Student: The site on this target, Ragulator complex protein LAMTOR5, has a loop methionine that offers a long, flexible, greasy side chain. The binder is an antibody Fv, numbered sequentially along each chain.

Target: MESVLEKHLDDTMKSPGVMGVLCTDSHGLNLGSRGTLTEKHAGVVSVLAAQATQLSPDPMDVPVVCLESDNGNILIMKHSDITVAMHKVSS

Starting design: VH: QVQLVQSGGEVKKPGASVKVSCKASGYTDNNLRISWVRQAPGQGLEWMGWILMVFGFTKYAQKVQGRVSMTIDTHTSTANMELRSLRSDDTAVYYCAKFGGSGGLSGSSSAMDVWGQGTTVTVSS VL: DVVMTQSPLSLPVTLGQPASISCRSSQSLLYKSGNNFLSWFQQRPGQSPRRLIYKASNRDSGVPDRFSGSGSGTDFTLKISRVEAEDVGVYYCMQLTQYPLTFGGGTKVEIK

The predicted pose of the binder on its target:
């Protein structure tokens, strides 16, 4: 199970423009990271994703938080009990 | 503006696998999911699952979990659905459909509003 | 799973006359937001499904105003005020409140 997550993180890093990836559980515990995103970001990423789901009026909504900056974009999403963040170059 | 174009029809033998492709274009939103729905001849619609294009996360219908794999190719904006261990009752038209991708906090307004043309998969000996 | 039951299974209609299709769900589709998460689809012969209605009563862009959706909770109706030849096909309801997403069995509309 842990090796499946590590393979997914490695595969995500291979996608064009991806500079970092981070997974947390629902409590902000770092489950794994690569690149520019590290365990230091796990807490804030988890909180942002959790807050975003509270804004949805829709049972099937899957919100993706996008933080756009000069250093690229950080995309954050909660999926089941896992939160994932991806740092990408601006497209 | 979103367009979904699927791969061509296939004939397979029982026990084989099939991969159906769905190329998405014209989207800019990070919450686009590609949903897969199949329709056996003369039958209704059956939801199989979706894949989130930006992260490759999947949700599978329990009835097909274990035989289905959904993947993405981010270079070509293509979602792939592979169905393994084919049986004759897997003969169907397989559709991809847009789920989300309209931005904002209300994704249900864009749930299955755009459909691919369908891919006929025939499983026969 | 949420079971979606449509009636009738077959609906022959005289051109220009109204048509009414019923969809009943085994669980309420009313969400805390006050919206009912039910969609209606039309599938013309040989074509992909096309969404007509979302959130029980909202008509998609380009859908003629002769199509209307109504209902709440577990009972929903799609009405065509005056059936035209192009309305021939199978109509499906679908719930969007929980996984797996489930469709009704379909209602075939034919012109007499």
């Amino acid at each position: 199970m842990e090796s499946v997550l590590e393979k997914h993180l490695d595969d995500t890093m291979k996608s064009p423009g991806v500079m970092g990836v981070l997974c947390t559980d629902s409590h902000g515990l770092n489950l794994g990271s690569r690149g520019t995103l590290t365990e230091k970001h796990a807490g804030v990423v988890s909180v942002l994703a959790a807050q975003a789901t509270q804004l949805s009026p829709d049972p099937m909504d899957v919100p993706v938080v996008c933080l756009e900056s000069d250093n690229g974009n950080i995309l954050i999403m909660k999926h089941s009990d896992i939160t994932v963040a991806m740092h990408k170059v601006s497209s | 503006q979103v367009q979904l174009v699927q791969s061509g029809g296939e004939v397979k033998k029982p026990g084989a696998s099939v991969k159906v492709s769905c190329k998405a274009s014209g989207y800019t939103d990070n919450n686009l999911r590609i949903s897969w729905v199949r329709q056996a001849p003369g039958q209704g619609l059956e939801w199989m699952g979706w894949i989130l294009m930006v992260f490759g996360f999947t949700k599978y219908a329990q009835k097909v979990q274990g035989r289905v794999s959904m993947t993405i190719d981010t270079h070509t904006s293509t979602a792939n659905m592979e169905l393994r261990s084919l049986r004759s009752d897997d003969t169907a038209v397989y559709y991809c459909a847009k789920f989300g991708g309209s931005g904002g906090l209300s994704g249900s307004s864009s749930a299955m509003d755009v459909w691919g043309q369908g891919t006929t998969v025939t499983v026969s000996s | 799973d949420v079971v979606m039951t449509q009636s009738p299974l077959s609906l022959p209609v005289t051109l220009g006359q109204p048509a009414s299709i019923s969809c009943r769900s085994s669980q309420s589709l009313l969400y805390k937001s006050g919206n009912n998460f039910l969609s209606w689809f039309q599938q013309r012969p040989g074509q992909s499904p096309r969404r007509l209605i979302y959130k029980a009563s909202n008509r998609d862009s380009g859908v003629p105003d002769r199509f209307s959706g109504s209902g709440s909770g577990t009972d929903f109706t799609l009405k065509i005020s005056r059936v035209e030849a192009e309305d021939v096909g199978v109509y499906y309801c679908m719930q969007l409140t929980q996984y797996p997403l489930t469709f009704g069995g379909g209602t075939k509309v034919e012109i007499k």

How do they meet?

Tutor: All structures and outcomes here are computed; nothing is measured. That methionine, target M60, lies among heavy-chain F99 and light-chain L96, Y99 and L101. Nearby, heavy-chain F55 and F57 cover a hydrophobic strand surface that includes target M77 and V84.

Student: Where does heavy-chain R33→N/L105→I stand against the starting design?

Tutor: Behind it in predicted binding. R33, in CDR-H1, hydrogen-bonds to the backbone of target M60 and rests against V62. Asparagine loses the bond, probably for lack of reach, and heavy-chain F99 also leaves M60. Position 105 only grazes the target either way, so I suspect the arginine, though this step doesn't isolate it.

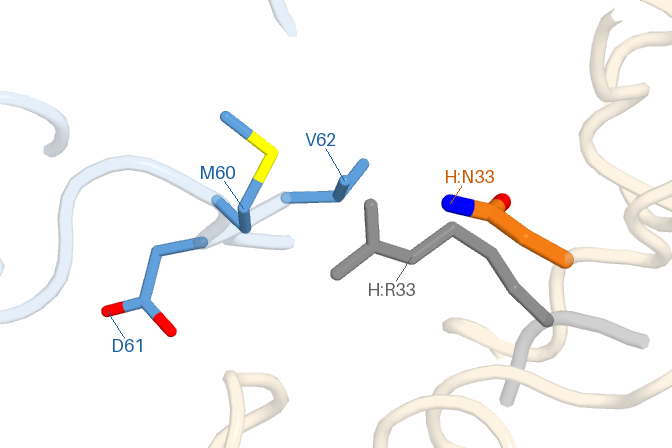
Heavy-chain R33→N near target M60, D61 and V62, with the old side chain gray, the new one orange and target residues blue. Only one of the repeated predictions is pictured each time, with dashes for its possible hydrogen bonds; only those that persist from model to model count as bonds in the text.

Student: How would binding shift with heavy-chain S106→V?

Tutor: It would probably not shift. This CDR-H3 serine only brushes target D58, and valine finds no lasting partner. Heavy-chain R33 trades its nonpolar contact with target V62 for a backbone bond. The starting design stays.

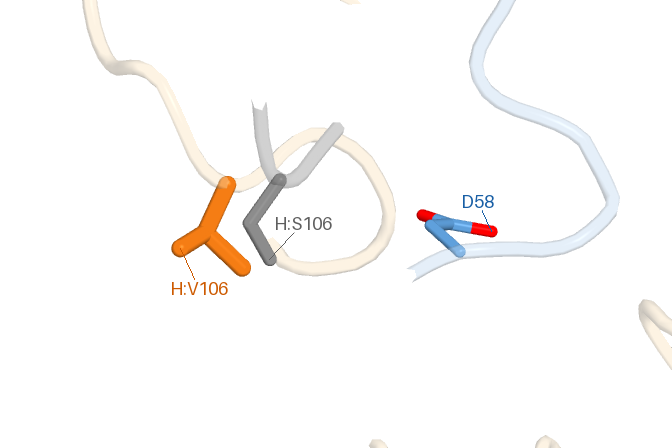
Heavy-chain S106→V near target D58.

Student: Does heavy-chain N30→Y/light-chain F37→N hold the target more firmly?

Tutor: Yes, more firmly by prediction, making it the best design so far. The CDR-H1 tyrosine keeps asparagine's contacts with target V64 and L75, extends to C66 and hydrogen-bonds to N73. A ring with a polar tip plausibly suits that mixed surface. In CDR-L1, N37 exchanges ring contact with target D58 and P59 for a hydrogen bond to D58. Either substitution could contribute, and both carry forward.

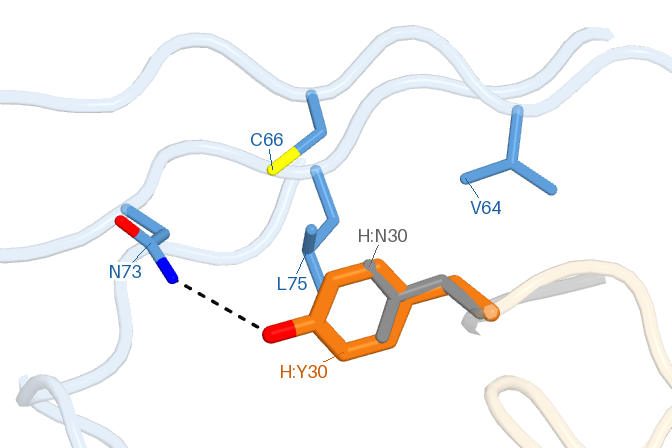
Heavy-chain N30→Y with target V64, C66, N73 and L75.

Student: Is heavy-chain R33→I/F55→W going to bind worse?

Tutor: Yes, far worse in the prediction, with no reliable placement to inspect. Isoleucine cannot make arginine's bond to target M60, and tryptophan may be too bulky where F55, in CDR-H2, nestles among target L75, M77, V84 and M86. The blame can't be divided.

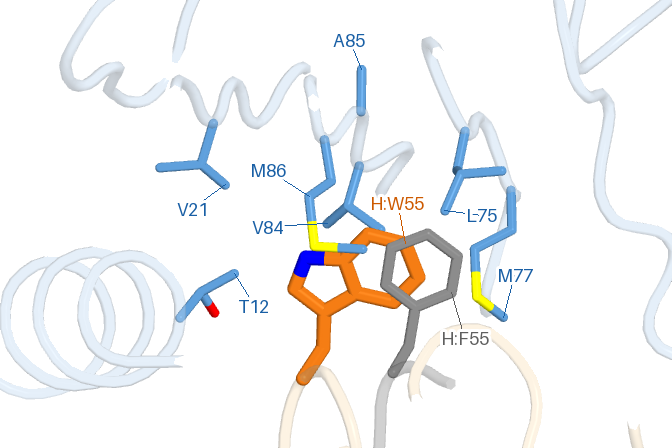
Heavy-chain F55→W with target T12, V21, L75, M77, V84, A85 and M86.

Student: What consequence does heavy-chain W50→Y/G107→S have?

Tutor: Predicted binding is about unchanged. Position 50, in CDR-H2, swaps contact with target V62 for a hydrogen bond to H79, and the CDR-H3 serine bonds to target D61. But heavy-chain R33 slips off target V62 and heavy-chain F57 off M77, so polar gains may merely offset lost packing. Neither substitution is kept.

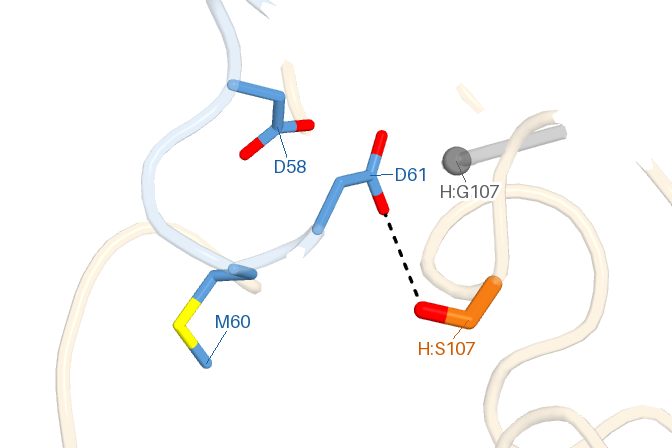
Heavy-chain G107→S near target D58, M60 and D61.

Student: Where does light-chain T97→L stand against the best design so far?

Tutor: Level with it, as modelled, and it is dropped. Both side chains at this CDR-L3 position only skim target P59 and M60, so the extra hydrophobic bulk apparently has little to bury.

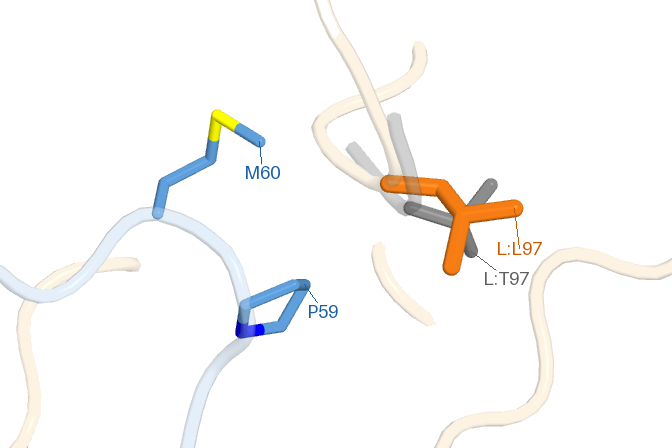
Light-chain T97→L near target P59 and M60.

Student: How would binding shift with heavy-chain G107→N?

Tutor: Probably very little, so glycine stays. The backbones of heavy-chain N107 and S108 bond to target D61, while heavy-chain L105 lets go of target S56 and D61. The loop seems to exchange one set of contacts for another.

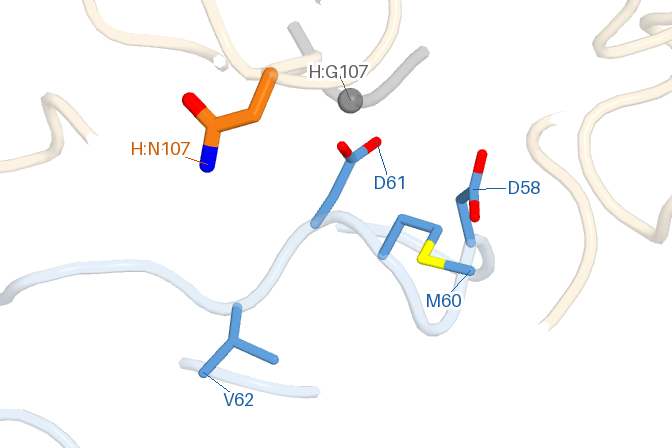
Heavy-chain G107→N near target D58, M60, D61 and V62.

Student: Does heavy-chain L52→Y/G107→Y give a firmer hold?

Tutor: No, about as firm by prediction. In CDR-H2, tyrosine meets target M77 just as leucine does. Y107 leans on target D61, but heavy-chain L105 leaves target L55 and S56. The added rings bring no net gain and are set aside.

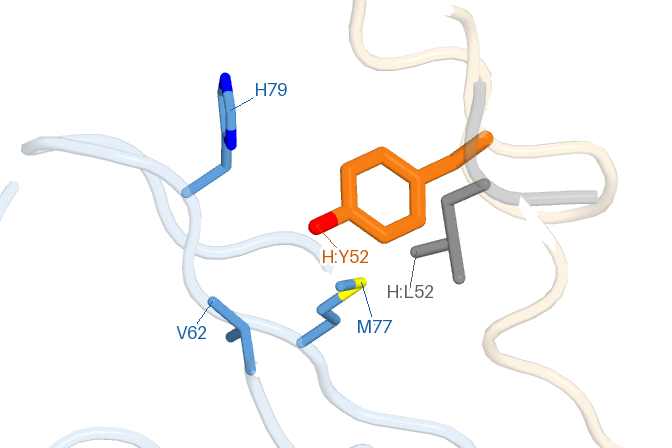
Heavy-chain L52→Y with target V62, M77 and H79.

Student: Is heavy-chain Y30→D/light-chain N37→F/T97→S going to bind worse?

Tutor: Yes, worse as computed. Aspartate retains target L75 but loses V64, C66 and the bond to N73, and puts a charge beside a greasy surface. Light-chain F37 regains its contact with target D58 and P59, while S97 remains peripheral. Losing the tyrosine is the likeliest cause, though it isn't isolated.

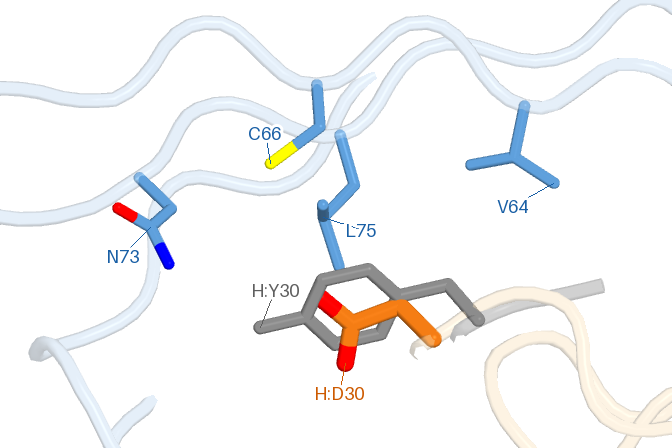
Heavy-chain Y30→D with target V64, C66, N73 and L75.

Student: What consequence does heavy-chain S108→E/light-chain L96→Y have?

Tutor: Essentially none for predicted binding, and neither is kept. Glutamate gives up serine's hydrogen bonds to target D58, as one might expect between acids, but heavy-chain S102 bonds to target D58 and D61 instead, perhaps compensating. Light-chain Y96, like the leucine, only grazes target M60.

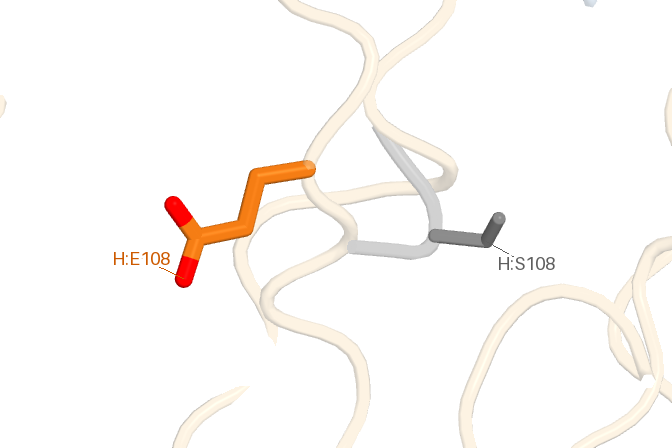
Heavy-chain S108→E, with the old binder laid onto the new pose and no target residue close enough to draw.

Student: Where does heavy-chain N31→H/R33→F/L52→P stand?

Tutor: Far behind the best design so far in predicted binding, and the modelled complex is too uncertain to read. N31 has only light contact to lose, with target V62 and V64. Phenylalanine cannot supply arginine's bond to target M60, and proline could distort CDR-H2 beside target M77. Any of them may contribute.

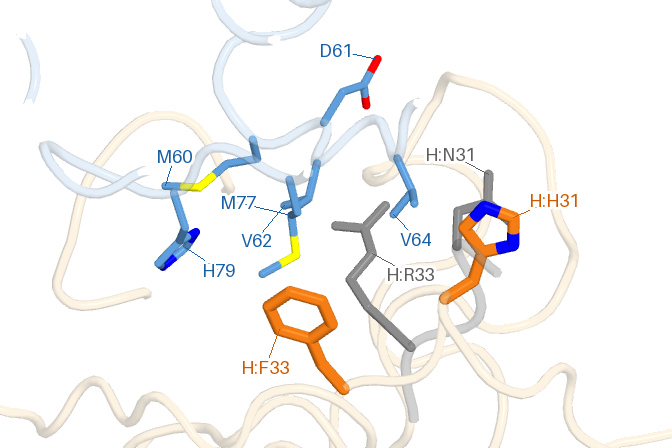
Heavy-chain R33→F/N31→H with target M60, D61, V62, V64, M77 and H79.

Student: How would binding shift with heavy-chain S106→G/light-chain N37→F/L101→P?

Tutor: It would probably strengthen, and all three enter the best design so far. Light-chain F37 trades the bond to target D58 for ring contact with D58 and P59. Light-chain P101, in CDR-L3, keeps leucine's contact with target M60, light-chain L96 closes onto M60 too, and light-chain K55 forms a salt bridge with D58. Heavy-chain G106 has no stable partner. A snugger fit around the methionine may help, but no single substitution can take the credit.

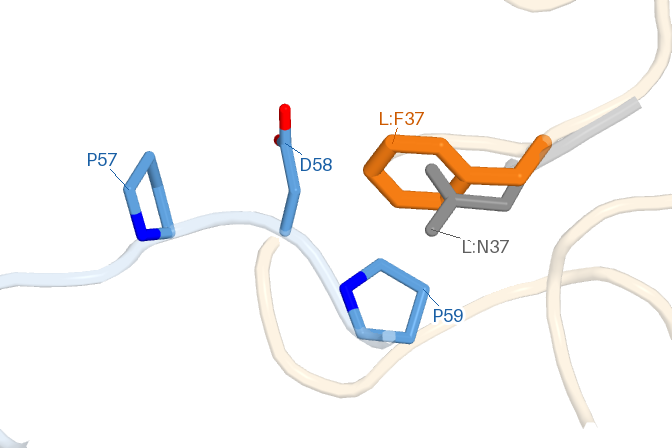
Light-chain N37→F with target P57, D58 and P59.

Student: Does heavy-chain L52→H leave the target bound more firmly?

Tutor: Yes, far more firmly by prediction, so this becomes the best design so far. Histidine still lies against target M77. Around it, heavy-chain N31 bonds to the backbone of target V62 and meets V64, and heavy-chain W50 reaches target H79. Heavy-chain Y30 loses target V64, and the light-chain K55 salt bridge goes. A compact polar ring may seat its neighbours better than leucine or the larger tyrosine, but the contacts don't fully explain so large a gain.

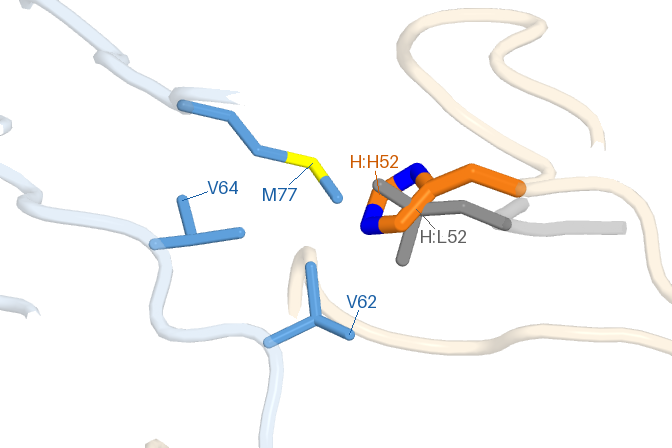
Heavy-chain L52→H with target V62, V64 and M77.

Student: Is heavy-chain Y30→T/G104→I/light-chain Y99→W going to bind worse?

Tutor: Yes, the prediction is worse. Threonine gives up target C66, L75 and the bond to N73. Heavy-chain I104 picks up target L55, light-chain W99 stays against target M60, and heavy-chain R33 gains a salt bridge to target D61, yet these don't make up the difference. As with aspartate, a short side chain at heavy-chain 30 accompanies a decline.

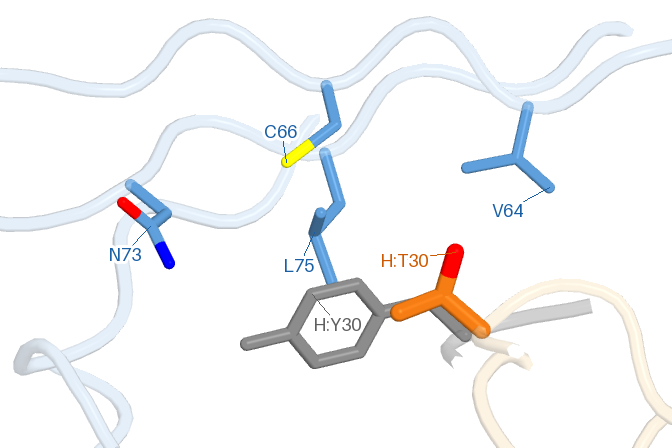
Heavy-chain Y30→T with target V64, C66, N73 and L75.

Student: What consequence does light-chain Y31→H have?

Tutor: Computed binding hardly moves, and tyrosine stays. The smaller CDR-L1 ring keeps target P59 but loses D58, which heavy-chain S108 now meets. Either ring seems adequate against the proline.

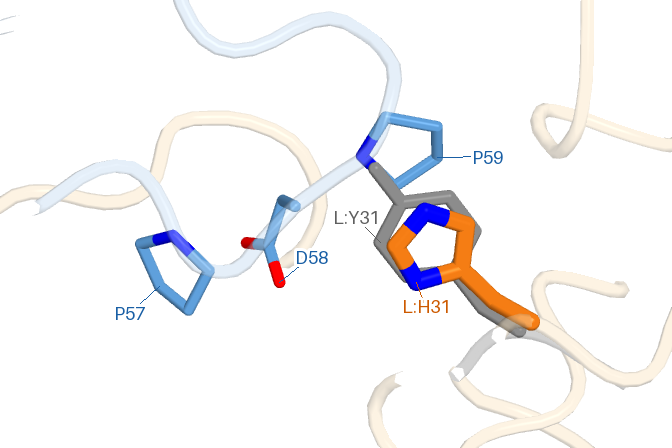
Light-chain Y31→H with target P57, D58 and P59.

Student: Where does heavy-chain L105→I/G107→L/S108→N stand?

Tutor: Level with the best design so far, as predicted, so it isn't adopted. L107 and N108 both bond through their backbones to target D58, and L107 settles against target M60 and D61. However, I105 loses leucine's faint contacts, and heavy-chain R33 leaves target V62. Again, new CDR-H3 contacts bring no net benefit.

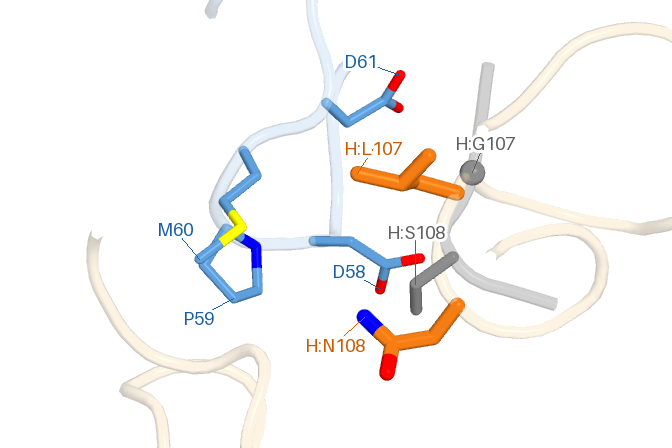
Heavy-chain G107→L/S108→N with target D58, P59, M60 and D61.

Student: Which design is best overall?

Tutor: The one carrying heavy-chain N30→Y/L52→H/S106→G/light-chain L101→P, with light-chain 37 back at phenylalanine. It is predicted to bind far better than the start, with a confidently modelled interface.

Final design: VH: QVQLVQSGGEVKKPGASVKVSCKASGYTDYNLRISWVRQAPGQGLEWMGWIHMVFGFTKYAQKVQGRVSMTIDTHTSTANMELRSLRSDDTAVYYCAKFGGSGGLGGSSSAMDVWGQGTTVTVSS VL: DVVMTQSPLSLPVTLGQPASISCRSSQSLLYKSGNNFLSWFQQRPGQSPRRLIYKASNRDSGVPDRFSGSGSGTDFTLKISRVEAEDVGVYYCMQLTQYPPTFGGGTKVEIK

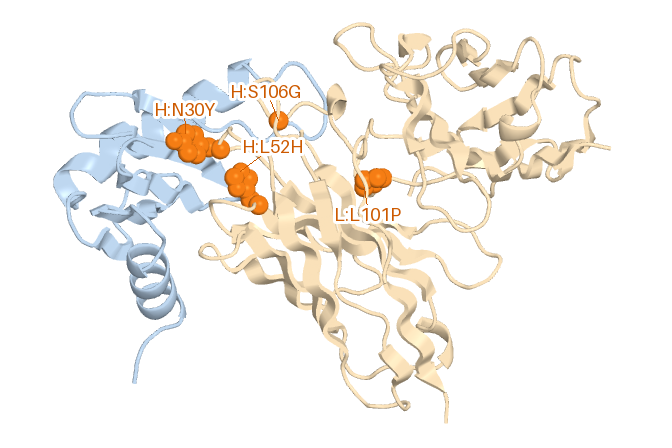
The whole final complex, with the target pale blue, the binder pale orange and side chains that differ from the start as orange spheres.

Student: So what does this target want from a binder?

Tutor: The predictions favor nonpolar enclosure of target M60, here by heavy-chain F99 and light-chain L96, Y99 and P101, with rings at light-chain 31 and 37 against target P59. Heavy-chain 33 appears to need arginine's reach to the M60 backbone: every variant replacing it falls behind, though always alongside other substitutions.

On the strands, they favor heavy-chain F55 and F57 over the hydrophobic patch around target M77 and V84, and tyrosine at heavy-chain 30 spanning target C66, N73 and L75. Histidine at heavy-chain 52, beside target M77, is the one gain traced to a single substitution.

They argue against short side chains at heavy-chain 30 and, less certainly, against tryptophan at heavy-chain 55 or proline at heavy-chain 52. Extra bulk or hydrogen bonds at heavy-chain 107 and 108, near target D58 and D61, bring no predicted advantage.